A histidine in a loop of the target lay beside an isoleucine and an aspartate, offering a binder polar side chains, nonpolar surface and open backbone within one short stretch. The target was a rubredoxin-like domain-containing protein from Bacteroidota, possibly just one domain of it, and the binder was a nanobody of 126 residues. Every structure and binding effect described here came from computation, and none was measured.

Target sequence: MTIASCFACGEFKVGAFTPCPACGNAPATLEQEAQSLALTDHYLAPEELEHVRQQAAVGQPIHIDPVFYEQLLQTLRDERTARANRPWWKFW

Starting nanobody: EVQLVESGGGLVQAGDSLRLSCTASGRTSDIQTVAWFRQAPGKEREFVSVIRLLSGITDYADSVRGRFSISADSAKNTVYLQMNSLKPEDTAVYYCAVRLEFVVRPSRSEKYYDHWGQGTQVTVSS

The two are predicted to dock like this:
């Protein structure tokens, strides 16, 4: 079970890509997906997730290290390419 | 403003230990991340260690992992670098650096740190 801070409003939700119960947003682009992955308990301790929520609540920007962000983007691009090349019969 | 003072450097023999201190003054409540970097003669400055103050999570360069330990004493506004089993290749000027804004997964890159100390020399003879 992944705990995430919403990329749009900062409120806690279950799953990085799920619609936020507070604001309704879900990531729609690779950039928003990468941002959403960065704001999870896979990379942030509980104290850091709470800090992100508080910053978003007062409109402060959430800074993500650009090298880390690009690594997440590349992972998502690679996963998208792998899905596109999968034989359709493997989706069974 | 934030000011950083390193101390604890010196001349030691291989195998010895040293503890470096980085004491912050000024507007210290905004400090989110503290890192140590080092620069040997003729080389570029390199990452040594980092501590994320909100969580206490630490990270280390591969060359020092298992030998160096970073810790913080928030009551004294001081971060320590305990350096054990020192080797001649650890000879360098050691700098502490701070980031004032929270950054998800702070970078090992020196360009992301806002304030730097003037450095303290560590010399390890064989």
């Amino acid at each position: 079970m992944t705990i995430a801070s919403c990329f749009a409003c900062g409120e806690f939700k279950v799953g990085a890509f799920t619609p936020c119960p507070a604001c309704g947003n879900a990531p729609a682009t690779l950039e928003q997906e990468a941002q959403s992955l960065a704001l999870t308990d896979h990379y942030l301790a509980p104290e850091e997730l709470e800090h992100v929520r508080q910053q978003a609540a007062v409109g402060q920007p959430i800074h993500i290290d650009p090298v880390f962000y690009e690594q997440l983007l590349q992972t998502l691009r690679d996963e998208r390419t792998a899905r596109a090349n999968r034989p359709w019969w493997k989706f069974w | 403003e934030v000011q950083l003072v390193e101390s604890g450097g010196g001349l030691v023999q291989a195998g010895d230990s040293l503890r470096l201190s980085c004491t912050a003054s000024g507007r210290t409540s905004d400090i989110q991340t503290v890192a140590w970097f080092r620069q040997a003669p003729g080389k570029e400055r390199e990452f040594v260690s980092v501590i994320r103050l909100l969580s206490g999570i630490t990270d280390y360069a591969d060359s020092v992992r298992g030998r160096f330990s970073i810790s913080a004493d928030s009551a004294k506004n001081t971060v320590y670098l305990q350096m054990n089993s020192l080797k001649p290749e650890d000879t360098a000027v050691y700098y502490c650096a701070v980031r004032l804004e929270f950054v998800v997964r702070p970078s090992r890159s020196e360009k992301y740190y806002d304030h730097w100390g003037q450095g303290t020399q560590v010399t390890v003879s064989s």

Residues are numbered sequentially along each chain, without an antibody numbering scheme. In the starting model, the nanobody's CDR3 ran along that histidine, the target's H63, and its neighbours I64 and D65, while CDR2 faced the target helix bearing E48 and H51. Each mutant carried one edit and was compared with the reference, meaning the best design up to that point.

F102Y, in CDR3, was predicted to be very harmful. The binder's F102 had rested against the target's L44, E48, H51 and V52, whereas the tyrosine mutant could not be placed on the target reliably. Tyrosine adds only a hydroxyl, but burying one is costly unless it finds a hydrogen-bond partner, and this partly nonpolar patch may have offered neither a partner nor room.

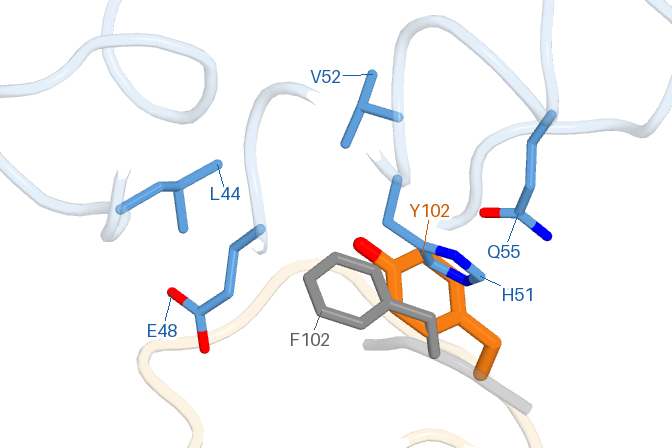
F102Y beside the target's L44, E48, H51 and V52, with the old side chain gray, the new one orange and target residues blue. Each close-up shows one of several predicted models, with close polar atoms joined by dashes; only those that persist from model to model count as bonds in the text.

L54Y, in CDR2, was far inferior by the score. Leucine had lain against the target's E48 and H51, and with tyrosine the predicted complex became uncertain. A long, rigid ring was perhaps hard to accommodate so close to the helix.

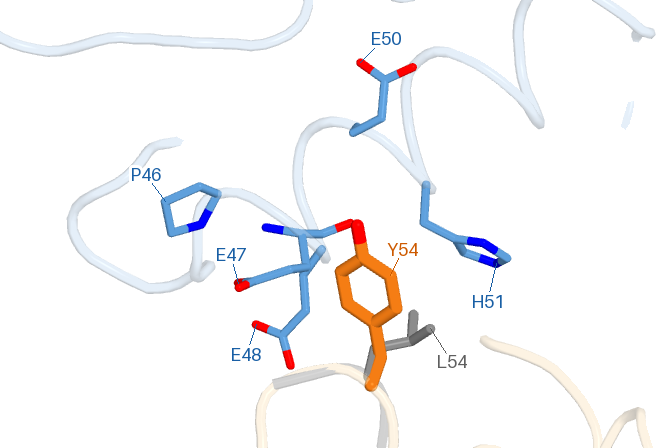
L54Y laid onto the earlier design's pose, near the target's E47, E48 and H51.

The CDR3 edit V103I was predicted to be helpful, and this mutant became the reference. Isoleucine touched the same target residues as valine had: H63, I64 and D65. It keeps valine's branch at the beta carbon, which favors an extended backbone, and its extra carbon plausibly covered the same surface more fully.

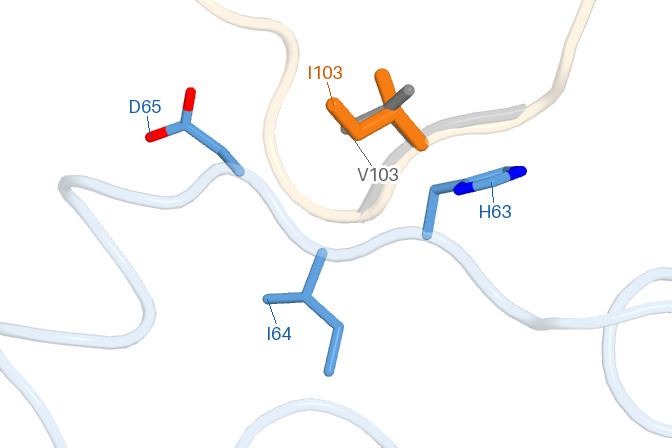
V103I with the target's H63, I64 and D65.

V104I, the same substitution one position along, was inferior by the score. The binder's V104 nestled among the target's A38, L44, I64 and F68, while its backbone formed hydrogen bonds with the backbone of H63 and D65. Isoleucine preserved all of this, so the contacts alone did not explain the decline. Mild crowding in an already filled hydrophobic pocket was one possibility.

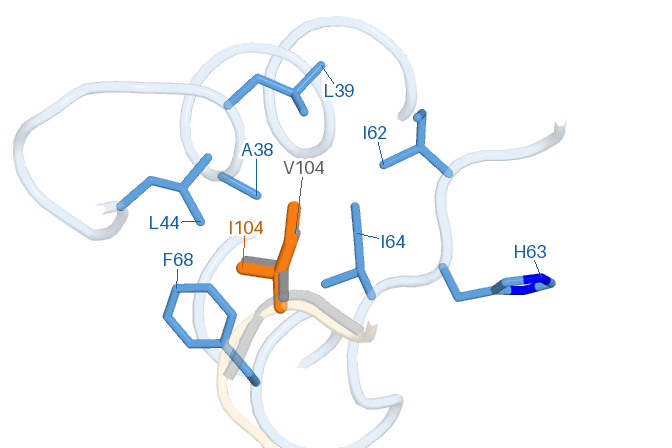
V104I among the target's A38, L44, I64 and F68.

V104Y was predicted to do great harm. Valine's nonpolar contacts and backbone pairing gave way to a model with no dependable binding arrangement. A bulky ring with a polar tip probably could not enter the pocket while the binder's backbone stayed close enough to pair with the target's.

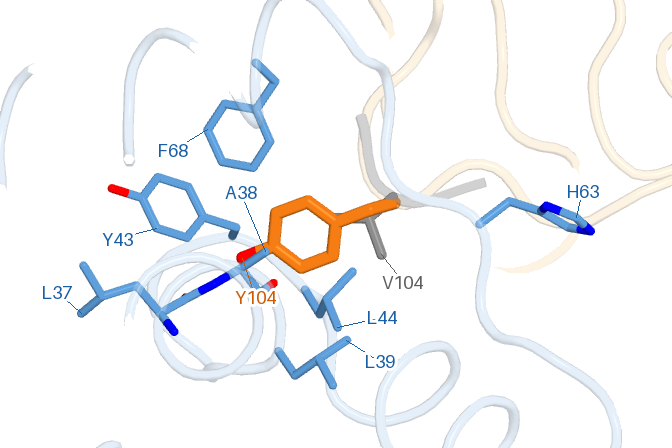
V104Y laid onto the earlier design's pose, near the target's A38, L44, H63 and F68.

By the score, L54T in CDR2 was inferior to the reference. Threonine kept no consistent contact where leucine had met the target's E48 and H51, and the binder's F102 also lost touch with the target's L44. Threonine was probably too short and polar to cover the helix surface. Together with the tyrosine result, this suggested a preference for a medium-sized nonpolar side chain.

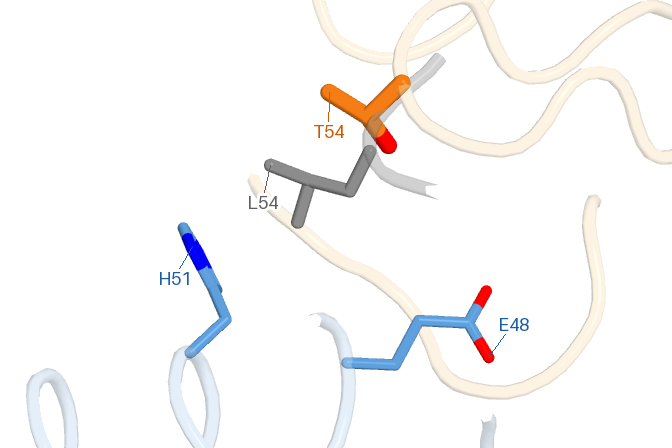
L54T with the target's E48 and H51.

I103L was predicted to be harmful, so isoleucine stayed in CDR3. Both side chains contacted the target's H63, I64 and D65, and because they are isomers, size could not account for the difference. Leucine branches one carbon farther from the backbone, which may have suited this surface or the extended loop less well.

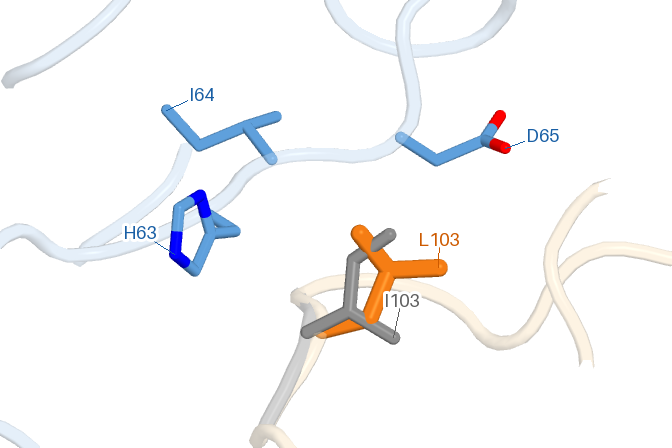
I103L against the target's H63, I64 and D65.

R52Y, in CDR2, was predicted to be harmless, scoring about level with the reference, which was retained. Arginine had formed a salt bridge with the target's E48 and a hydrogen bond to the backbone of Y43. Tyrosine instead leaned on E48 and H51, and the binder shifted. Its L54 left those residues, its S55 traded a hydrogen bond to E48 for one to H51, and its I57 reached the target's E47 and E50. The gains and losses apparently balanced.

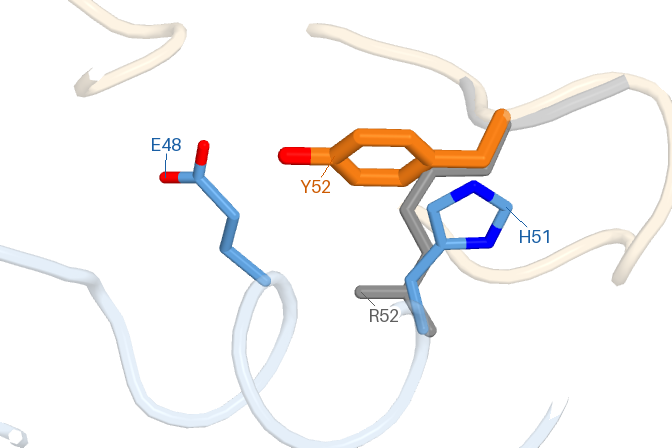
R52Y with the target's E48 and H51, the old binder laid onto the new pose.

The score rated E101D, in CDR3, as greatly inferior. Glutamate had both lain against the target's H63 and made a hydrogen bond to it, but the aspartate mutant had no trustworthy placement. The charge was unchanged, so the shorter reach may have mattered, or aspartate may have altered the loop's shape.

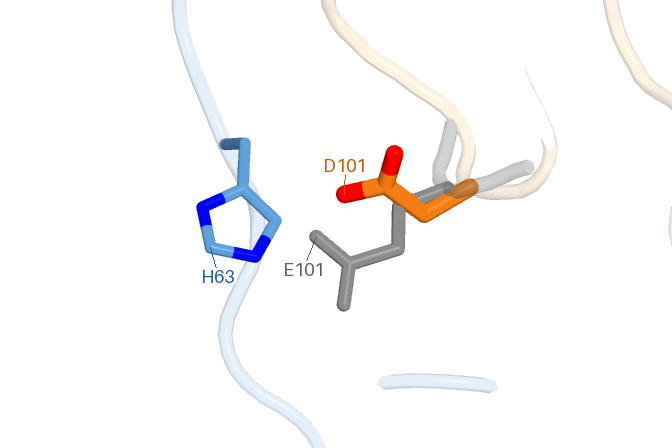
E101D beside the target's H63.

R52A was superior by the score and became the reference, now carrying R52A/V103I. Alanine gave up arginine's salt bridge to the target's E48 and its hydrogen bond to Y43, and only grazed E48. The binder's F102 also lost contact with the target's L44. These losses did not explain a gain. Immobilizing an arginine and stripping away its water has a cost, however, and its bonds may not have repaid that cost here, which would also fit its even exchange for tyrosine.

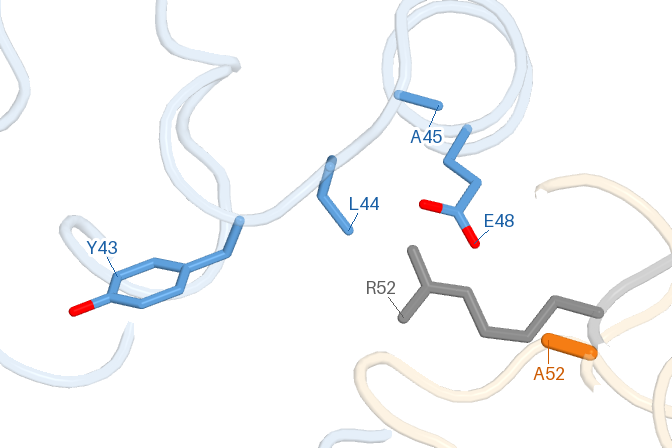
R52A near the target's Y43, L44, A45 and E48.

For V104A, the predicted harm was severe. Valine had filled the space among the target's A38, L44, I64 and F68, and with alanine the complex could no longer be modelled with confidence. Alanine can make the same backbone hydrogen bonds in principle, so the likelier problem was a lone methyl group leaving the pocket underfilled.

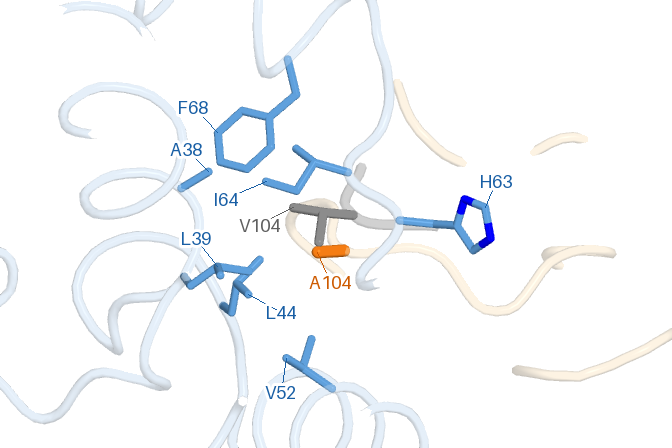
V104A among the target's A38, L44, I64 and F68.

R99M, near the start of CDR3, came out inferior by the score. Arginine had only brushed the target's H63, and methionine made no lasting contact. So slight a loss explained little, although the arginine might have helped to organize the loop.

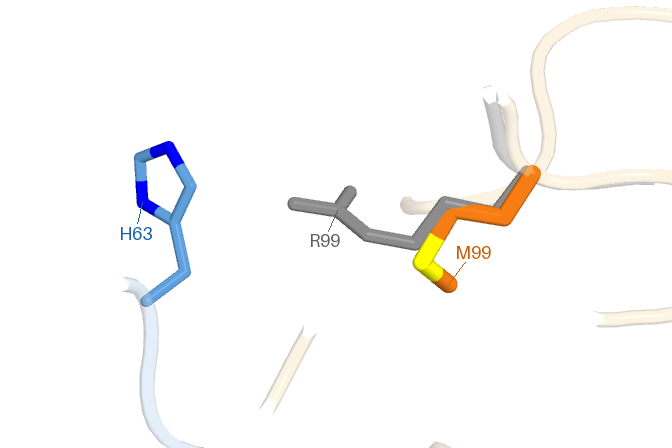
R99M near the target's H63.

R105L was predicted to be strongly harmful. This CDR3 arginine had lain against the target's F68, and the leucine mutant found no convincing position on the target. Leucine might seem a natural partner for phenylalanine, but arginine has a longer reach and a flat, charged tip that can interact favorably with an aromatic ring. Either property could have been missed.

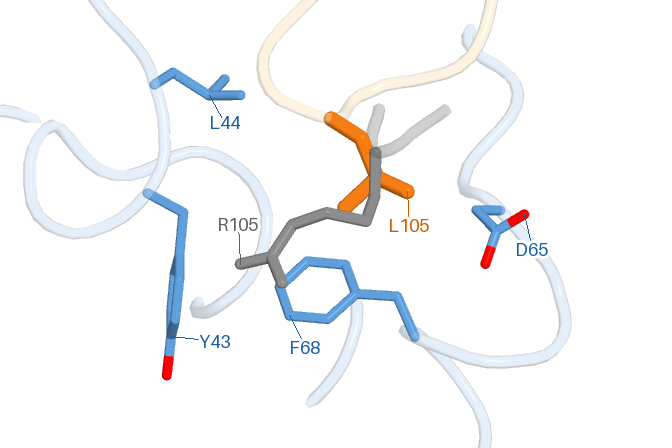
R105L with the target's D65 and F68.

S107R, also in CDR3, was far inferior to the reference by the score. Serine had made a hydrogen bond to the target's D65, whereas with arginine the binding arrangement was unresolved. Opposite charges attract, but a position close enough for a short hydroxyl to reach D65 may have left no good route for a much longer side chain.

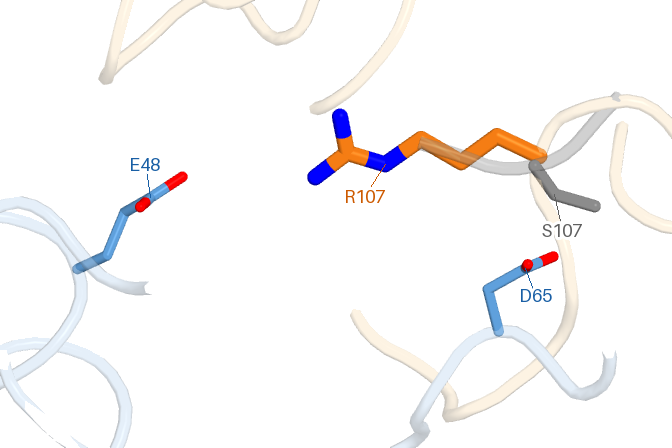
S107R laid onto the earlier design's pose, with the target's E48 and D65.

The prediction for V104F was one of serious harm. Valine's fit against the target's A38, L44, I64 and F68 was replaced by an unreliable model. Phenylalanine lacks tyrosine's hydroxyl, so polarity alone could not explain the trouble with rings here. With alanine and isoleucine also behind valine, the simplest inference was a pocket with a narrow tolerance for size.

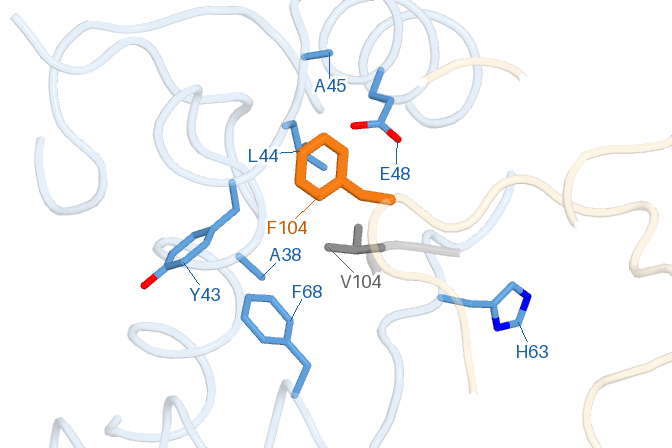
V104F laid onto the earlier design's pose, near the target's A38, L44, H63 and F68.

F102K proved markedly inferior by the score. In this reference, phenylalanine contacted the target's E48, H51 and V52, while the lysine mutant could not be positioned with any certainty. The nearby negative charge of E48 evidently did not compensate for losing the ring. As with tyrosine, a polar tip seemed poorly suited to this spot.

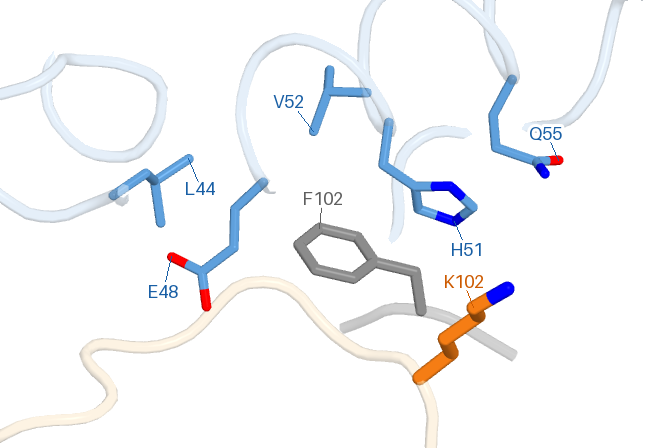
F102K among the target's L44, E48, H51 and V52.

R108N, in CDR3, was predicted to be highly harmful. Arginine had made only glancing contact with the target's D65, yet the asparagine mutant yielded no credible complex. That contact was too slight to explain the result. Longer-range attraction to the acidic target, or support for the loop's shape, might have been involved.

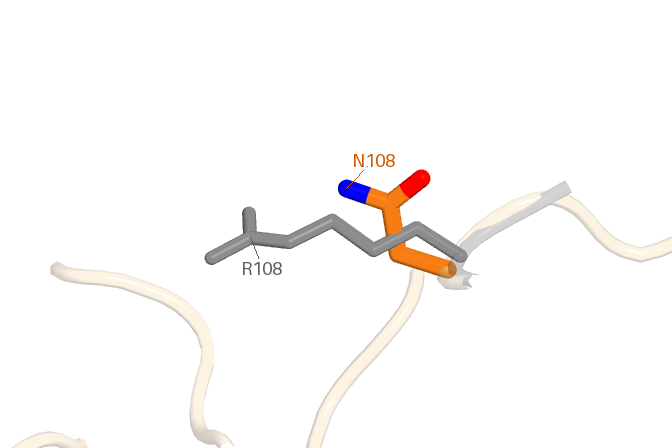
R108N, with no target residue close enough to be drawn.

I57R, in CDR2, was predicted to be helpful, and the mutant became the reference. Isoleucine had only skimmed the target's Y43 and E48. Arginine made a hydrogen bond to the backbone of Y43, and the binder's F102 regained its contact with the target's L44. The bond to Y43, given up with R52A, was thus supplied from another position, perhaps at a more comfortable angle. This edit was tested only with alanine at position 52, so it may have depended on the space left there.

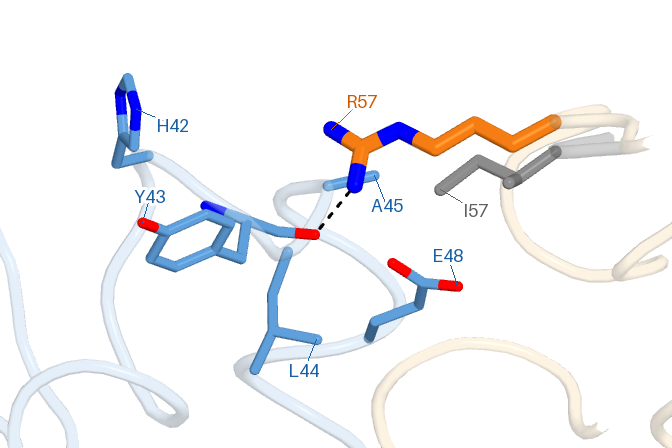
I57R near the target's Y43, L44 and E48.

The best design overall carried R52A/I57R/V103I. It was far superior to the starting nanobody by the score, and its interface was predicted with confidence.

Final nanobody: EVQLVESGGGLVQAGDSLRLSCTASGRTSDIQTVAWFRQAPGKEREFVSVIALLSGRTDYADSVRGRFSISADSAKNTVYLQMNSLKPEDTAVYYCAVRLEFIVRPSRSEKYYDHWGQGTQVTVSS

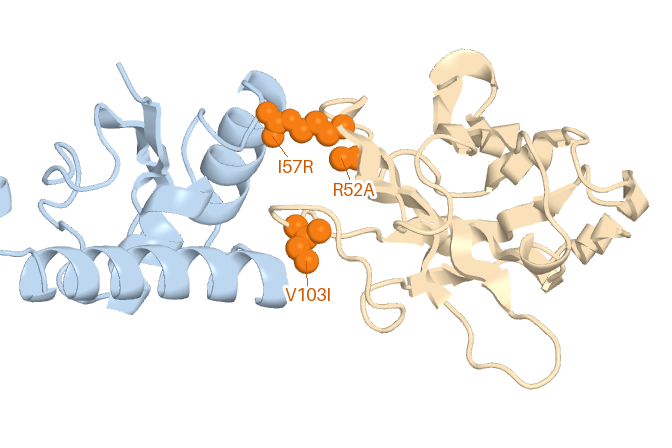
The whole final complex, with the target pale blue, the binder pale orange and the side chains that differ from the start shown as orange spheres.

The predictions favored a binder whose CDR3 paired backbone to backbone with the target's H63 and D65 and presented closely fitted hydrophobic side chains. They called for valine at binder position 104, among the target's A38, L44, I64 and F68, and phenylalanine at 102, against L44, E48, H51 and V52. Isoleucine was preferred at 103, along H63 to D65. Around this core, the binder was best left with R105 against the target's F68 and the small hydroxyl of S107 at D65. Its Y112 contacted the target's P66, though that position was never varied. Its R99, E101 and R108 were worth keeping even though none was a prominent contact in the final model.

In CDR2, the predictions favored leucine at 54 against the target's E48 and H51, a small residue at 52, and arginine at 57 reaching the backbone of Y43, with the unvaried S55 hydrogen-bonded to E48. They argued against changing the size of the side chain at 104, adding a polar tip at 102, or putting a bulky ring or a short polar residue at 54. They also discouraged placing a positive charge simply because an acidic target residue was nearby, since fit and reach appeared to matter more.